# An antibody Fv against isopropylmalate synthase

Target, isopropylmalate synthase from an unclassified Solibacillus (possibly a single domain): MKGLHVMNKLEWFENFQSMDDRALQKFAKKEDLKFSIEEIQQLRLIFQNASLTWLFSGIPAAELKKAESLIGEKRLKKLRKIIGV

Starting Fv, numbered sequentially along each chain: VH: EVQLLESGGGLVQPGGSLRLSCAASGFTISDFLMSWVRQAPGKGLEWVSSIFMGDGETYYADSVKGRFTISRDNSKNTLYLQMNSLRAEDTAVYYCARAMNYSDDPELSDSVWGQGTTVTVSS VL: QAVLTQPASLSASPGASASLTCTLRSGVSDLKDSVYWYQQKPGSPPQYLLRYKSDSDKQQGSGVPSRFSGSKDASANAGILLISGLQSEDEADYYCMIVLELDLVFGGGTKLTVL

Co-folded model of the target and the binder:
Amino acid sequence: MKGLHVMNKLEWFENFQSMDDRALQKFAKKEDLKFSIEEIQQLRLIFQNASLTWLFSGIPAAELKKAESLIGEKRLKKLRKIIGV
Amino acid sequence: EVQLLESGGGLVQPGGSLRLSCAASGFTISDFLMSWVRQAPGKGLEWVSSIFMGDGETYYADSVKGRFTISRDNSKNTLYLQMNSLRAEDTAVYYCARAMNYSDDPELSDSVWGQGTTVTVSS
Amino acid sequence: QAVLTQPASLSASPGASASLTCTLRSGVSDLKDSVYWYQQKPGSPPQYLLRYKSDSDKQQGSGVPSRFSGSKDASANAGILLISGLQSEDEADYYCMIVLELDLVFGGGTKLTVL
């Protein structure tokens, strides 16, 4: 059982919004998802307009394509499953 | 072809229980937020419950919290709604709905609804 | 008091336009995120029409004619579904929906009559 499953989606979304780059990198690494700090910074820019409705309607196509170009299809698929979008 | 097919509705007495099923085809339900939405006769749509893609976190409307349980069986690609302690006001057509999971594929970027299954709670 | 308010009914002539409003109660929040629109004909399940957040963040449902479009009126805290070139098959119930702290909230619906 992993400690990440004890937070609800609202708490998780708010926590991700407040984490610094190094904290996000460590969090992703715990889920076997490796990002450079530069990739984390670029992902923040791509997702800067994120909202809770993305959990319902998914990542918009433009942001999704930018993220895939940055981190590749495999990492993007895993990231989406972890964050629920 | 993307389809959702609800079943398990019927006539039940107040205080009774019923389990609804929603068989999904043409997509993997764990890749989408899935919901139950109900509609009482002559009334509007009312959200009942959702289960999120991935880890399967669940959310409920206040009116059903503690009485209804949403779940899914990924091996059968099927969504469930366990309804306990049923009341007359739970009488409705129950729809299974798939939220969009946006992509370039129009079939994945659309919201999909089943045909509904009718639950009648009556003495 | 309803969280999302829609007029119960609206009538318009064939070929005209109908503007269906979906107002978020001002004490709840500002309507800044996506509004989802659904059409329901008698005896049928709802069908997704479109989502509108902004002109740069919107999505049309598959097979939904371009004469259906979304917008917002910020001063009224409302989403708007515009149906232009009304046809008799547009006669239906129309629902808006928003996501509010992970709850799905539907409006009460508008019965559109084309006459």

All structures and binding effects described here are computed rather than measured.

## The loops around Thr53 and Ser57

What does H:Met100Thr/L:Ser34Asp do to the starting design, our first reference? H: and L: mark the antibody's heavy and light chains; unprefixed residues are the target's. H:Met100 in CDR-H3 rests against Ser57, while L:Ser34 in CDR-L1 only grazes Thr53.

Prediction: This design is predicted to bind better and becomes the reference. H:Thr100 hydrogen-bonds to Ser57 through backbone and side chain, and L:Asp34 to Thr53. Hydrogen bonds also appear from H:Asn101 to the Ser57 backbone and from H:Tyr102 to Thr53. Polar partners plausibly suit these target hydroxyls, but neither substitution can be credited alone.

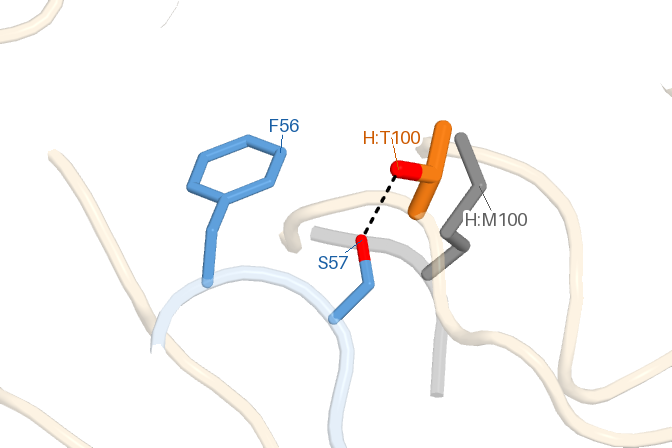
H:Met100Thr near Phe56 and Ser57, with the old binder laid onto the new pose, the old side chain gray, the new one orange and target residues blue. Each close-up shows one of several predicted models, with close polar atoms joined by dashes; the text goes by what most predictions agree on, which may be fewer bonds.

How does H:Phe52Ile/H:Asp104Trp fare? H:Phe52 in CDR-H2 lies against Lys9 and Leu55. H:Asp104 in CDR-H3 touches Ala61 and forms a salt bridge with Lys65.

Prediction: It is a predicted loss, so the reference stays. The complex cannot be modelled reliably, leaving the new contacts unknown. Isoleucine lacks the broad aromatic face and tryptophan cannot form a salt bridge; either could matter.

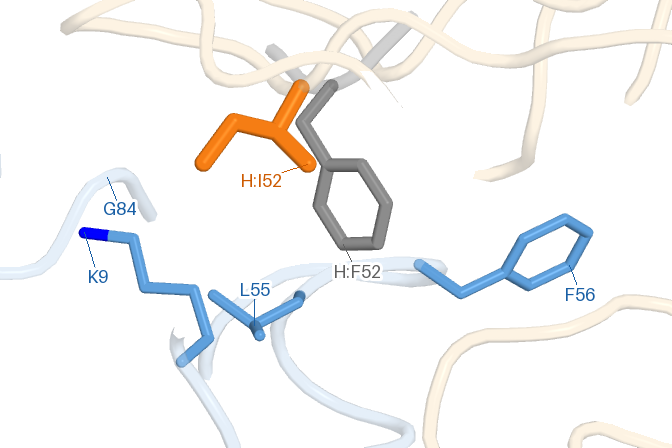
H:Phe52Ile among Lys9, Leu55, Phe56 and Gly84.

What about H:Thr100Leu/H:Tyr102Ala, both in CDR-H3? H:Thr100 hydrogen-bonds to Ser57. H:Tyr102 hydrogen-bonds to Thr53, nestles among Thr53, Trp54, Ser57, Ile59 and Pro60, and pairs its backbone with those of Ser57 and Ala61.

Prediction: The design is predicted to bind far worse, with no dependable placement on the target. Alanine could not fill the space of the tyrosine ring, which is a likely cause, although the leucine may contribute.

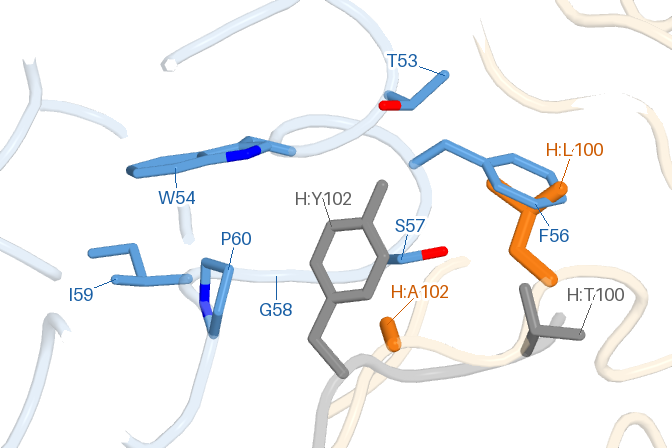
H:Thr100Leu/H:Tyr102Ala laid onto the earlier pose, near Thr53, Trp54, Ser57, Ile59 and Pro60.

Does one extra methylene matter in L:Asp33Glu? This CDR-L1 aspartate hydrogen-bonds to Ser51 and Thr53 and also leans on Thr53.

Prediction: It does, and the result is a predicted loss. Glutamate keeps only the bond to Ser51, and L:Val99 also loses touch with Thr53. Since the charge is unchanged, the shorter side chain probably fits these neighbouring hydroxyls better.

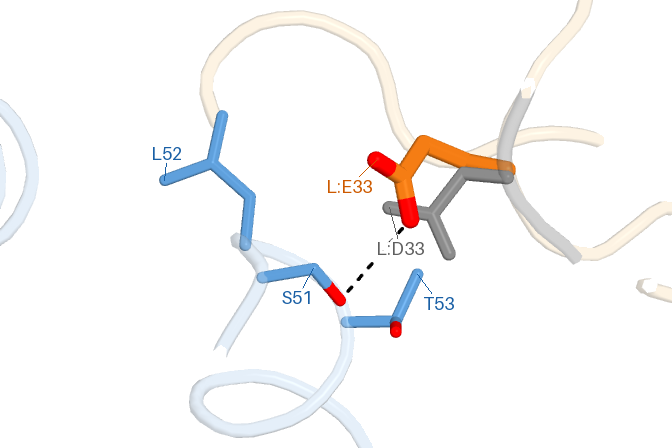
L:Asp33Glu beside Ser51, Leu52 and Thr53.

What follows from H:Glu57Tyr/H:Thr100Gly? H:Glu57 in CDR-H2 touches Asn8 and Lys9 and hydrogen-bonds to the Lys9 backbone, while H:Thr100 bonds to Ser57.

Prediction: This pair is predicted to bind worse. Tyrosine merely rests on Lys9, and glycine retains only its backbone bond to Ser57. Also gone are the H:Asn101 bond to Ser57, the H:Tyr102 contact with Ile59 and the H:Asp104 salt bridge. Glycine may loosen CDR-H3, though its effect cannot be separated from the tyrosine's.

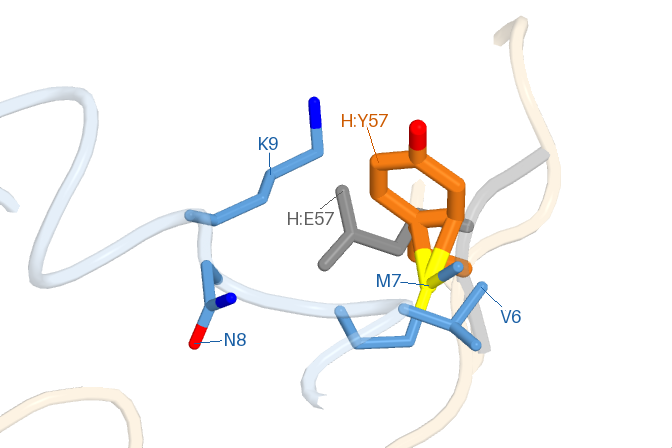
H:Glu57Tyr alongside Val6, Met7, Asn8 and Lys9.

## The hydrophobic patch at Leu10, Leu55 and Phe56

Can isoleucine stand in for leucine in H:Leu33Ile/L:Leu102Ile? H:Leu33 in CDR-H1 meets Phe56, and L:Leu102 in CDR-L3 meets Lys9, Leu10 and Leu55.

Prediction: The predicted loss is large, and no trustworthy arrangement of the complex emerges. Isoleucine is similarly hydrophobic but branches closer to the backbone, so shape probably matters at one or both positions.

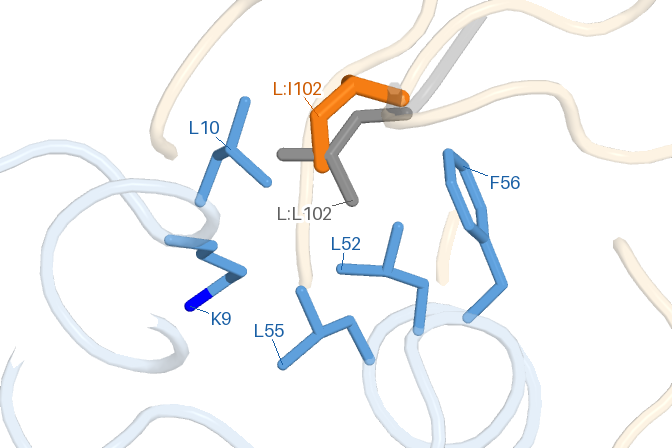
L:Leu102Ile among Lys9, Leu10, Leu52, Leu55 and Phe56.

What happens with L:Leu104Asn? This CDR-L3 leucine sits against Phe56.

Prediction: This single substitution is predicted to bind far worse. Where the asparagine would lie is uncertain. It is close to leucine in size, so the likely problem is burying a polar amide beside a nonpolar ring.

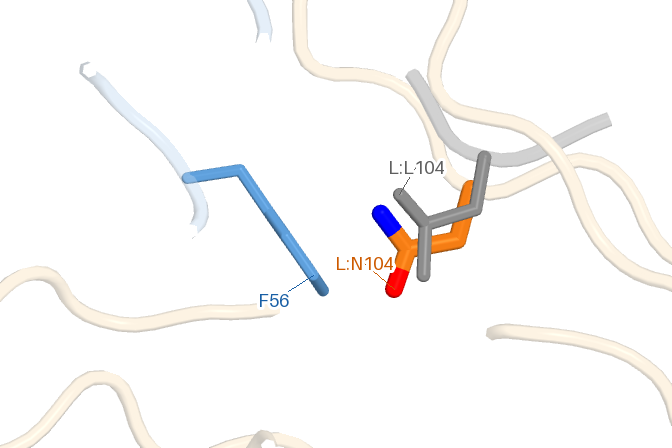
L:Leu104Asn next to Phe56.

How does the interface respond to H:Phe52Tyr/L:Leu102Trp? Both original residues touch Lys9 and Leu55, and L:Leu102 also reaches Leu10.

Prediction: A large predicted loss follows, without a reliable model of the contacts. Both replacements add bulk to the same patch, so crowding is a reasonable guess, but either could be responsible.

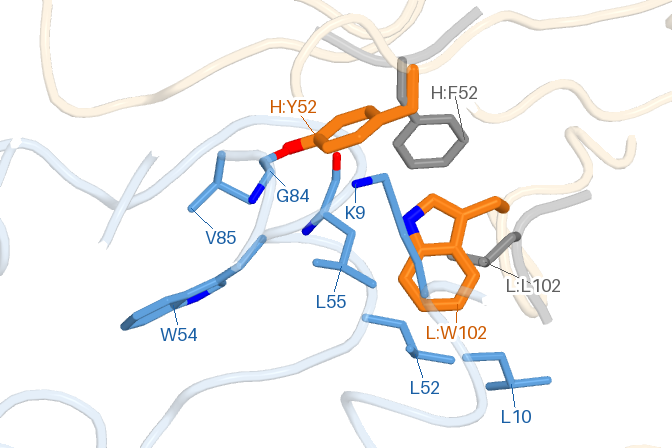
H:Phe52Tyr/L:Leu102Trp laid onto the earlier pose, near Lys9, Leu10, Leu52, Trp54 and Leu55.

Where does L:Met97Ile rank? This methionine is another CDR-L3 contact for Phe56.

Prediction: Predicted binding is about the same, and the reference is kept. Isoleucine makes no lasting target contact. H:Phe52 gains Phe56 and H:Tyr59 gains Asn8, while H:Ala99 loses Phe56, H:Tyr102 loses Ile59 and L:Asp34 loses its bond to Thr53. These shifts may offset each other, and the methionine's contact appears dispensable.

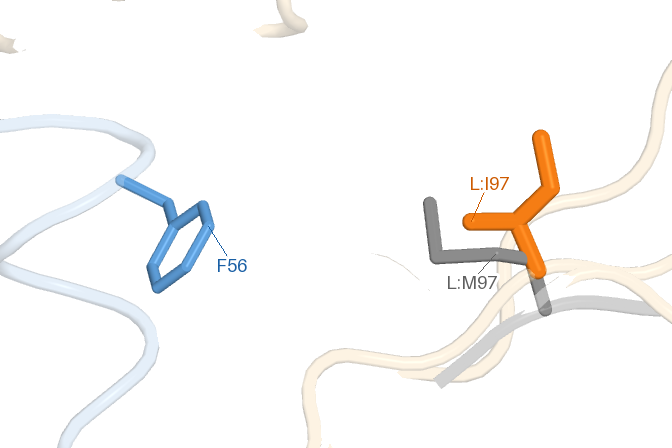
L:Met97Ile shown with Phe56.

What should we expect from H:Ala99His? The alanine, in CDR-H3, also touches Phe56.

Prediction: This is a predicted gain, and the design becomes the reference. Histidine keeps the Phe56 contact, H:Phe52 joins it there, and H:Tyr59 reaches Asn8. Meanwhile H:Asn101 and L:Asp34 lose their bonds to Ser57 and Thr53, respectively, and L:Tyr36 leaves Phe56. An imidazole ring offers more surface than a methyl group, which may outweigh those losses.

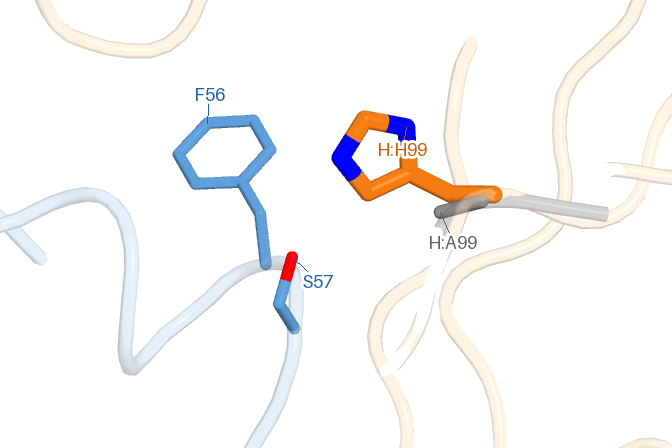
H:Ala99His beside Phe56 and Ser57.

## CDR-H2 at Lys9, and the light-chain loops

What is the effect of H:Tyr59Arg/L:Asp33Gly? H:Tyr59 in CDR-H2 lies along Asn8 and Lys9 and hydrogen-bonds to the Lys9 backbone. L:Asp33 bonds to Ser51 and touches Thr53.

Prediction: The design is predicted to bind worse. Neither new residue holds a steady contact. H:Thr100 loses its side-chain bond to Ser57, H:Tyr102 its packing against Thr53, and L:Glu101 its contact with Leu10. Arginine may be repelled by Lys9, and glycine has no side chain to offer Ser51; their shares are unknown.

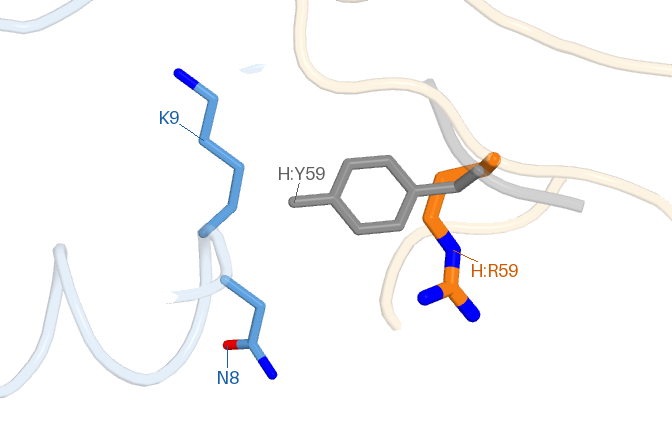
H:Tyr59Arg near Asn8 and Lys9.

How does H:Tyr59Ile/L:Asp34Lys compare with the reference? The tyrosine engages Asn8 and Lys9, whereas L:Asp34 now only brushes Thr53.

Prediction: Here the predicted loss is large. Isoleucine touches Phe56 instead, lysine contacts and hydrogen-bonds to Thr53, and H:Asn101 meets Ser57. However, H:Tyr102 loses its hold on Thr53, and H:Thr100 its side-chain bond to Ser57. Lysine may displace H:Tyr102, although removing H:Tyr59 could matter as much. New contacts need not repay the ones they replace.

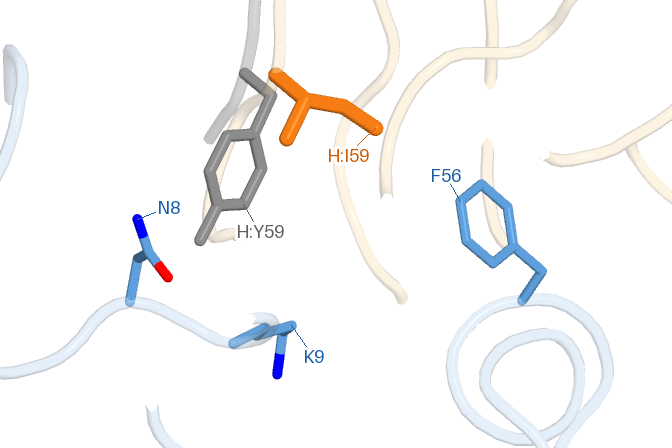
H:Tyr59Ile with Asn8, Lys9 and Phe56.

What comes of shortening side chains with H:Glu57Ser/L:Glu101Asp? H:Glu57 now rests against Lys9 and forms a salt bridge with it, and L:Glu101 in CDR-L3 touches Leu10.

Prediction: Predicted binding is essentially unchanged, so the reference stands. Serine still touches Lys9, and aspartate Leu10. The salt bridge seems to add little, perhaps because water competes for both charges.

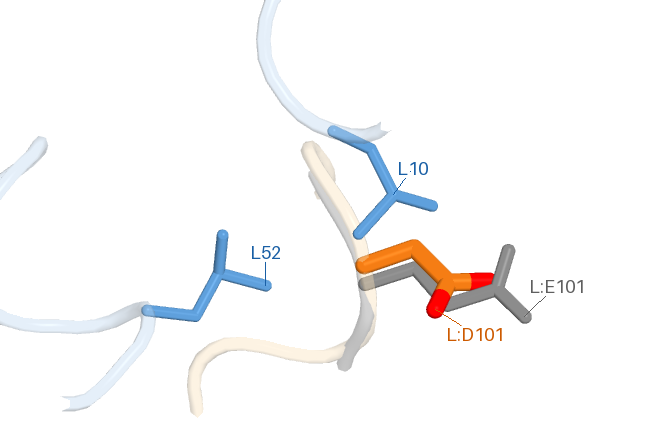
L:Glu101Asp near Leu10 and Leu52.

## The heavy chain at Phe56 and Ser57

What if H:Thr100Met restores the starting residue? Threonine hydrogen-bonds to Ser57 through both backbone and side chain.

Prediction: The methionine design is predicted to bind better and takes over as the reference. The backbone bond persists and H:Asn101 regains its bond to the Ser57 backbone, while the H:Glu57 salt bridge disappears. Loop positioning may thus count for more than threonine's hydroxyl. This hints that L:Ser34Asp drove the first design's predicted gain, but H:His99 was absent then, so the inference is uncertain.

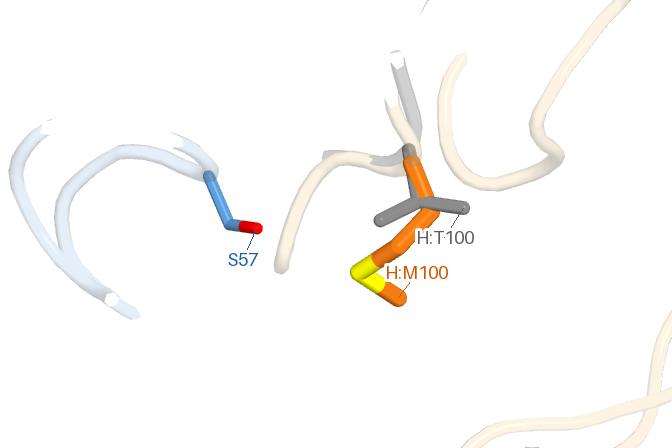
H:Thr100Met beside Ser57.

Which way does H:His99Ser move the design? The histidine lies against Phe56 and Ser57 and hydrogen-bonds to Ser57.

Prediction: It is predicted to bind far worse. Serine bonds to the Phe56 backbone, but H:Met100 and H:Asn101 lose their bonds to Ser57. H:Met53 trades Gly58 for Gly84, H:Glu57 reaches Asn8, and L:Asp33 bonds to Thr53. With alanine and serine both ranking below histidine, the ring probably fills space and helps position the loop.

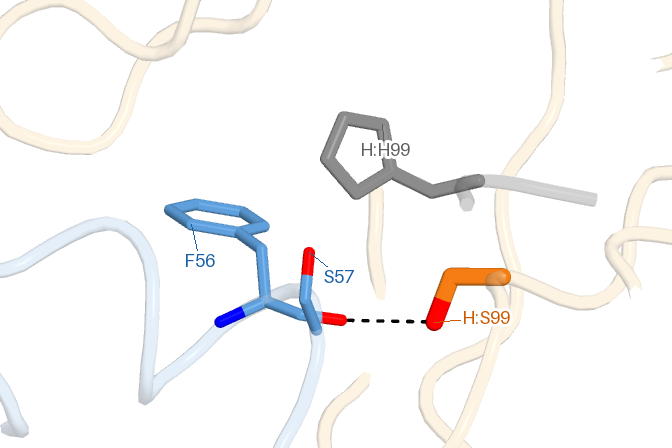
H:His99Ser next to Phe56 and Ser57.

What results from H:Leu33Val/H:Asp104Gly? The leucine contacts Phe56, and the aspartate Ala61.

Prediction: The outcome is a predicted loss. Valine still reaches Phe56, but glycine has no stable contact. New hydrogen bonds link H:Ser103 to the Ile59 backbone, L:Asp34 to Thr53 and L:Lys53 to the Asn49 backbone. Yet H:Met100 and H:Asn101 lose their bonds to Ser57, and H:Met53 leaves Gly58. Either the shorter valine or the flexible glycine could be shifting CDR-H3.

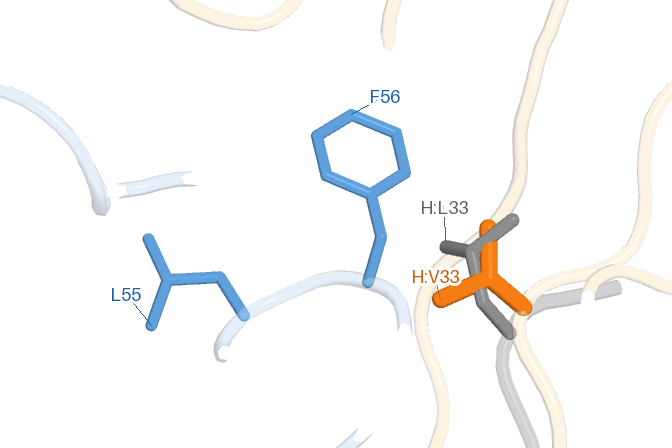
H:Leu33Val near Leu55 and Phe56.

## The interface as a whole

The best design of the series carries H:Ala99His/L:Ser34Asp, with H:Met100 as it began. It is predicted to bind far better than the start, and its interface is modelled with confidence.

Its sequence: VH: EVQLLESGGGLVQPGGSLRLSCAASGFTISDFLMSWVRQAPGKGLEWVSSIFMGDGETYYADSVKGRFTISRDNSKNTLYLQMNSLRAEDTAVYYCARHMNYSDDPELSDSVWGQGTTVTVSS VL: QAVLTQPASLSASPGASASLTCTLRSGVSDLKDDVYWYQQKPGSPPQYLLRYKSDSDKQQGSGVPSRFSGSKDASANAGILLISGLQSEDEADYYCMIVLELDLVFGGGTKLTVL

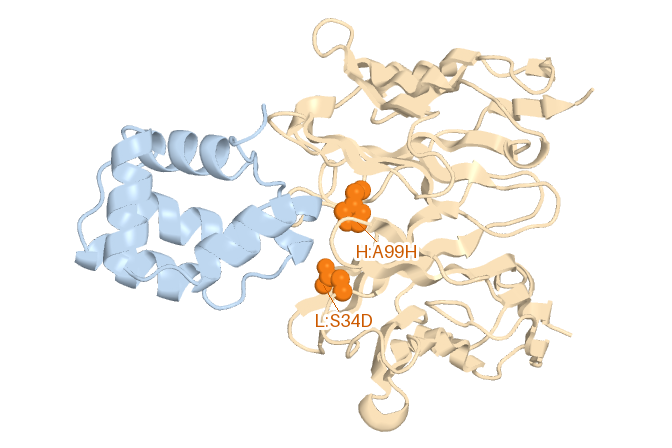
The whole final complex, with the target pale blue, the binder pale orange and the H:Ala99His/L:Ser34Asp side chains as orange spheres.

What does this target want from a binder? The predictions favor a close, largely nonpolar enclosure for Phe56, built from H:Leu33, H:Phe52, L:Val99, L:Leu104 and the ring of H:His99. Single substitutions give the clearest support to histidine at H:99, leucine at L:104 and the short aspartate at L:33, facing Ser51 and Thr53.

They also favor a CDR-H3 that hydrogen-bonds to Ser57 through H:His99, the H:Met100 backbone and H:Asn101. Paired substitutions suggest, less directly, keeping aromatic rings at H:Tyr102 and H:Tyr59, aspartate at L:34 and H:104, and the shapes of H:Phe52 and L:Leu102 near Lys9.

L:Met97, H:Glu57 and L:Glu101 appear to allow some variation. The predictions argue against a small residue at H:99, a polar one at L:104 or a longer acid at L:33. More tentatively, they discourage altered branching or extra bulk at the hydrophobic contacts H:33, H:52 and L:102, glycine in CDR-H3, and positive charge at H:59 or L:34.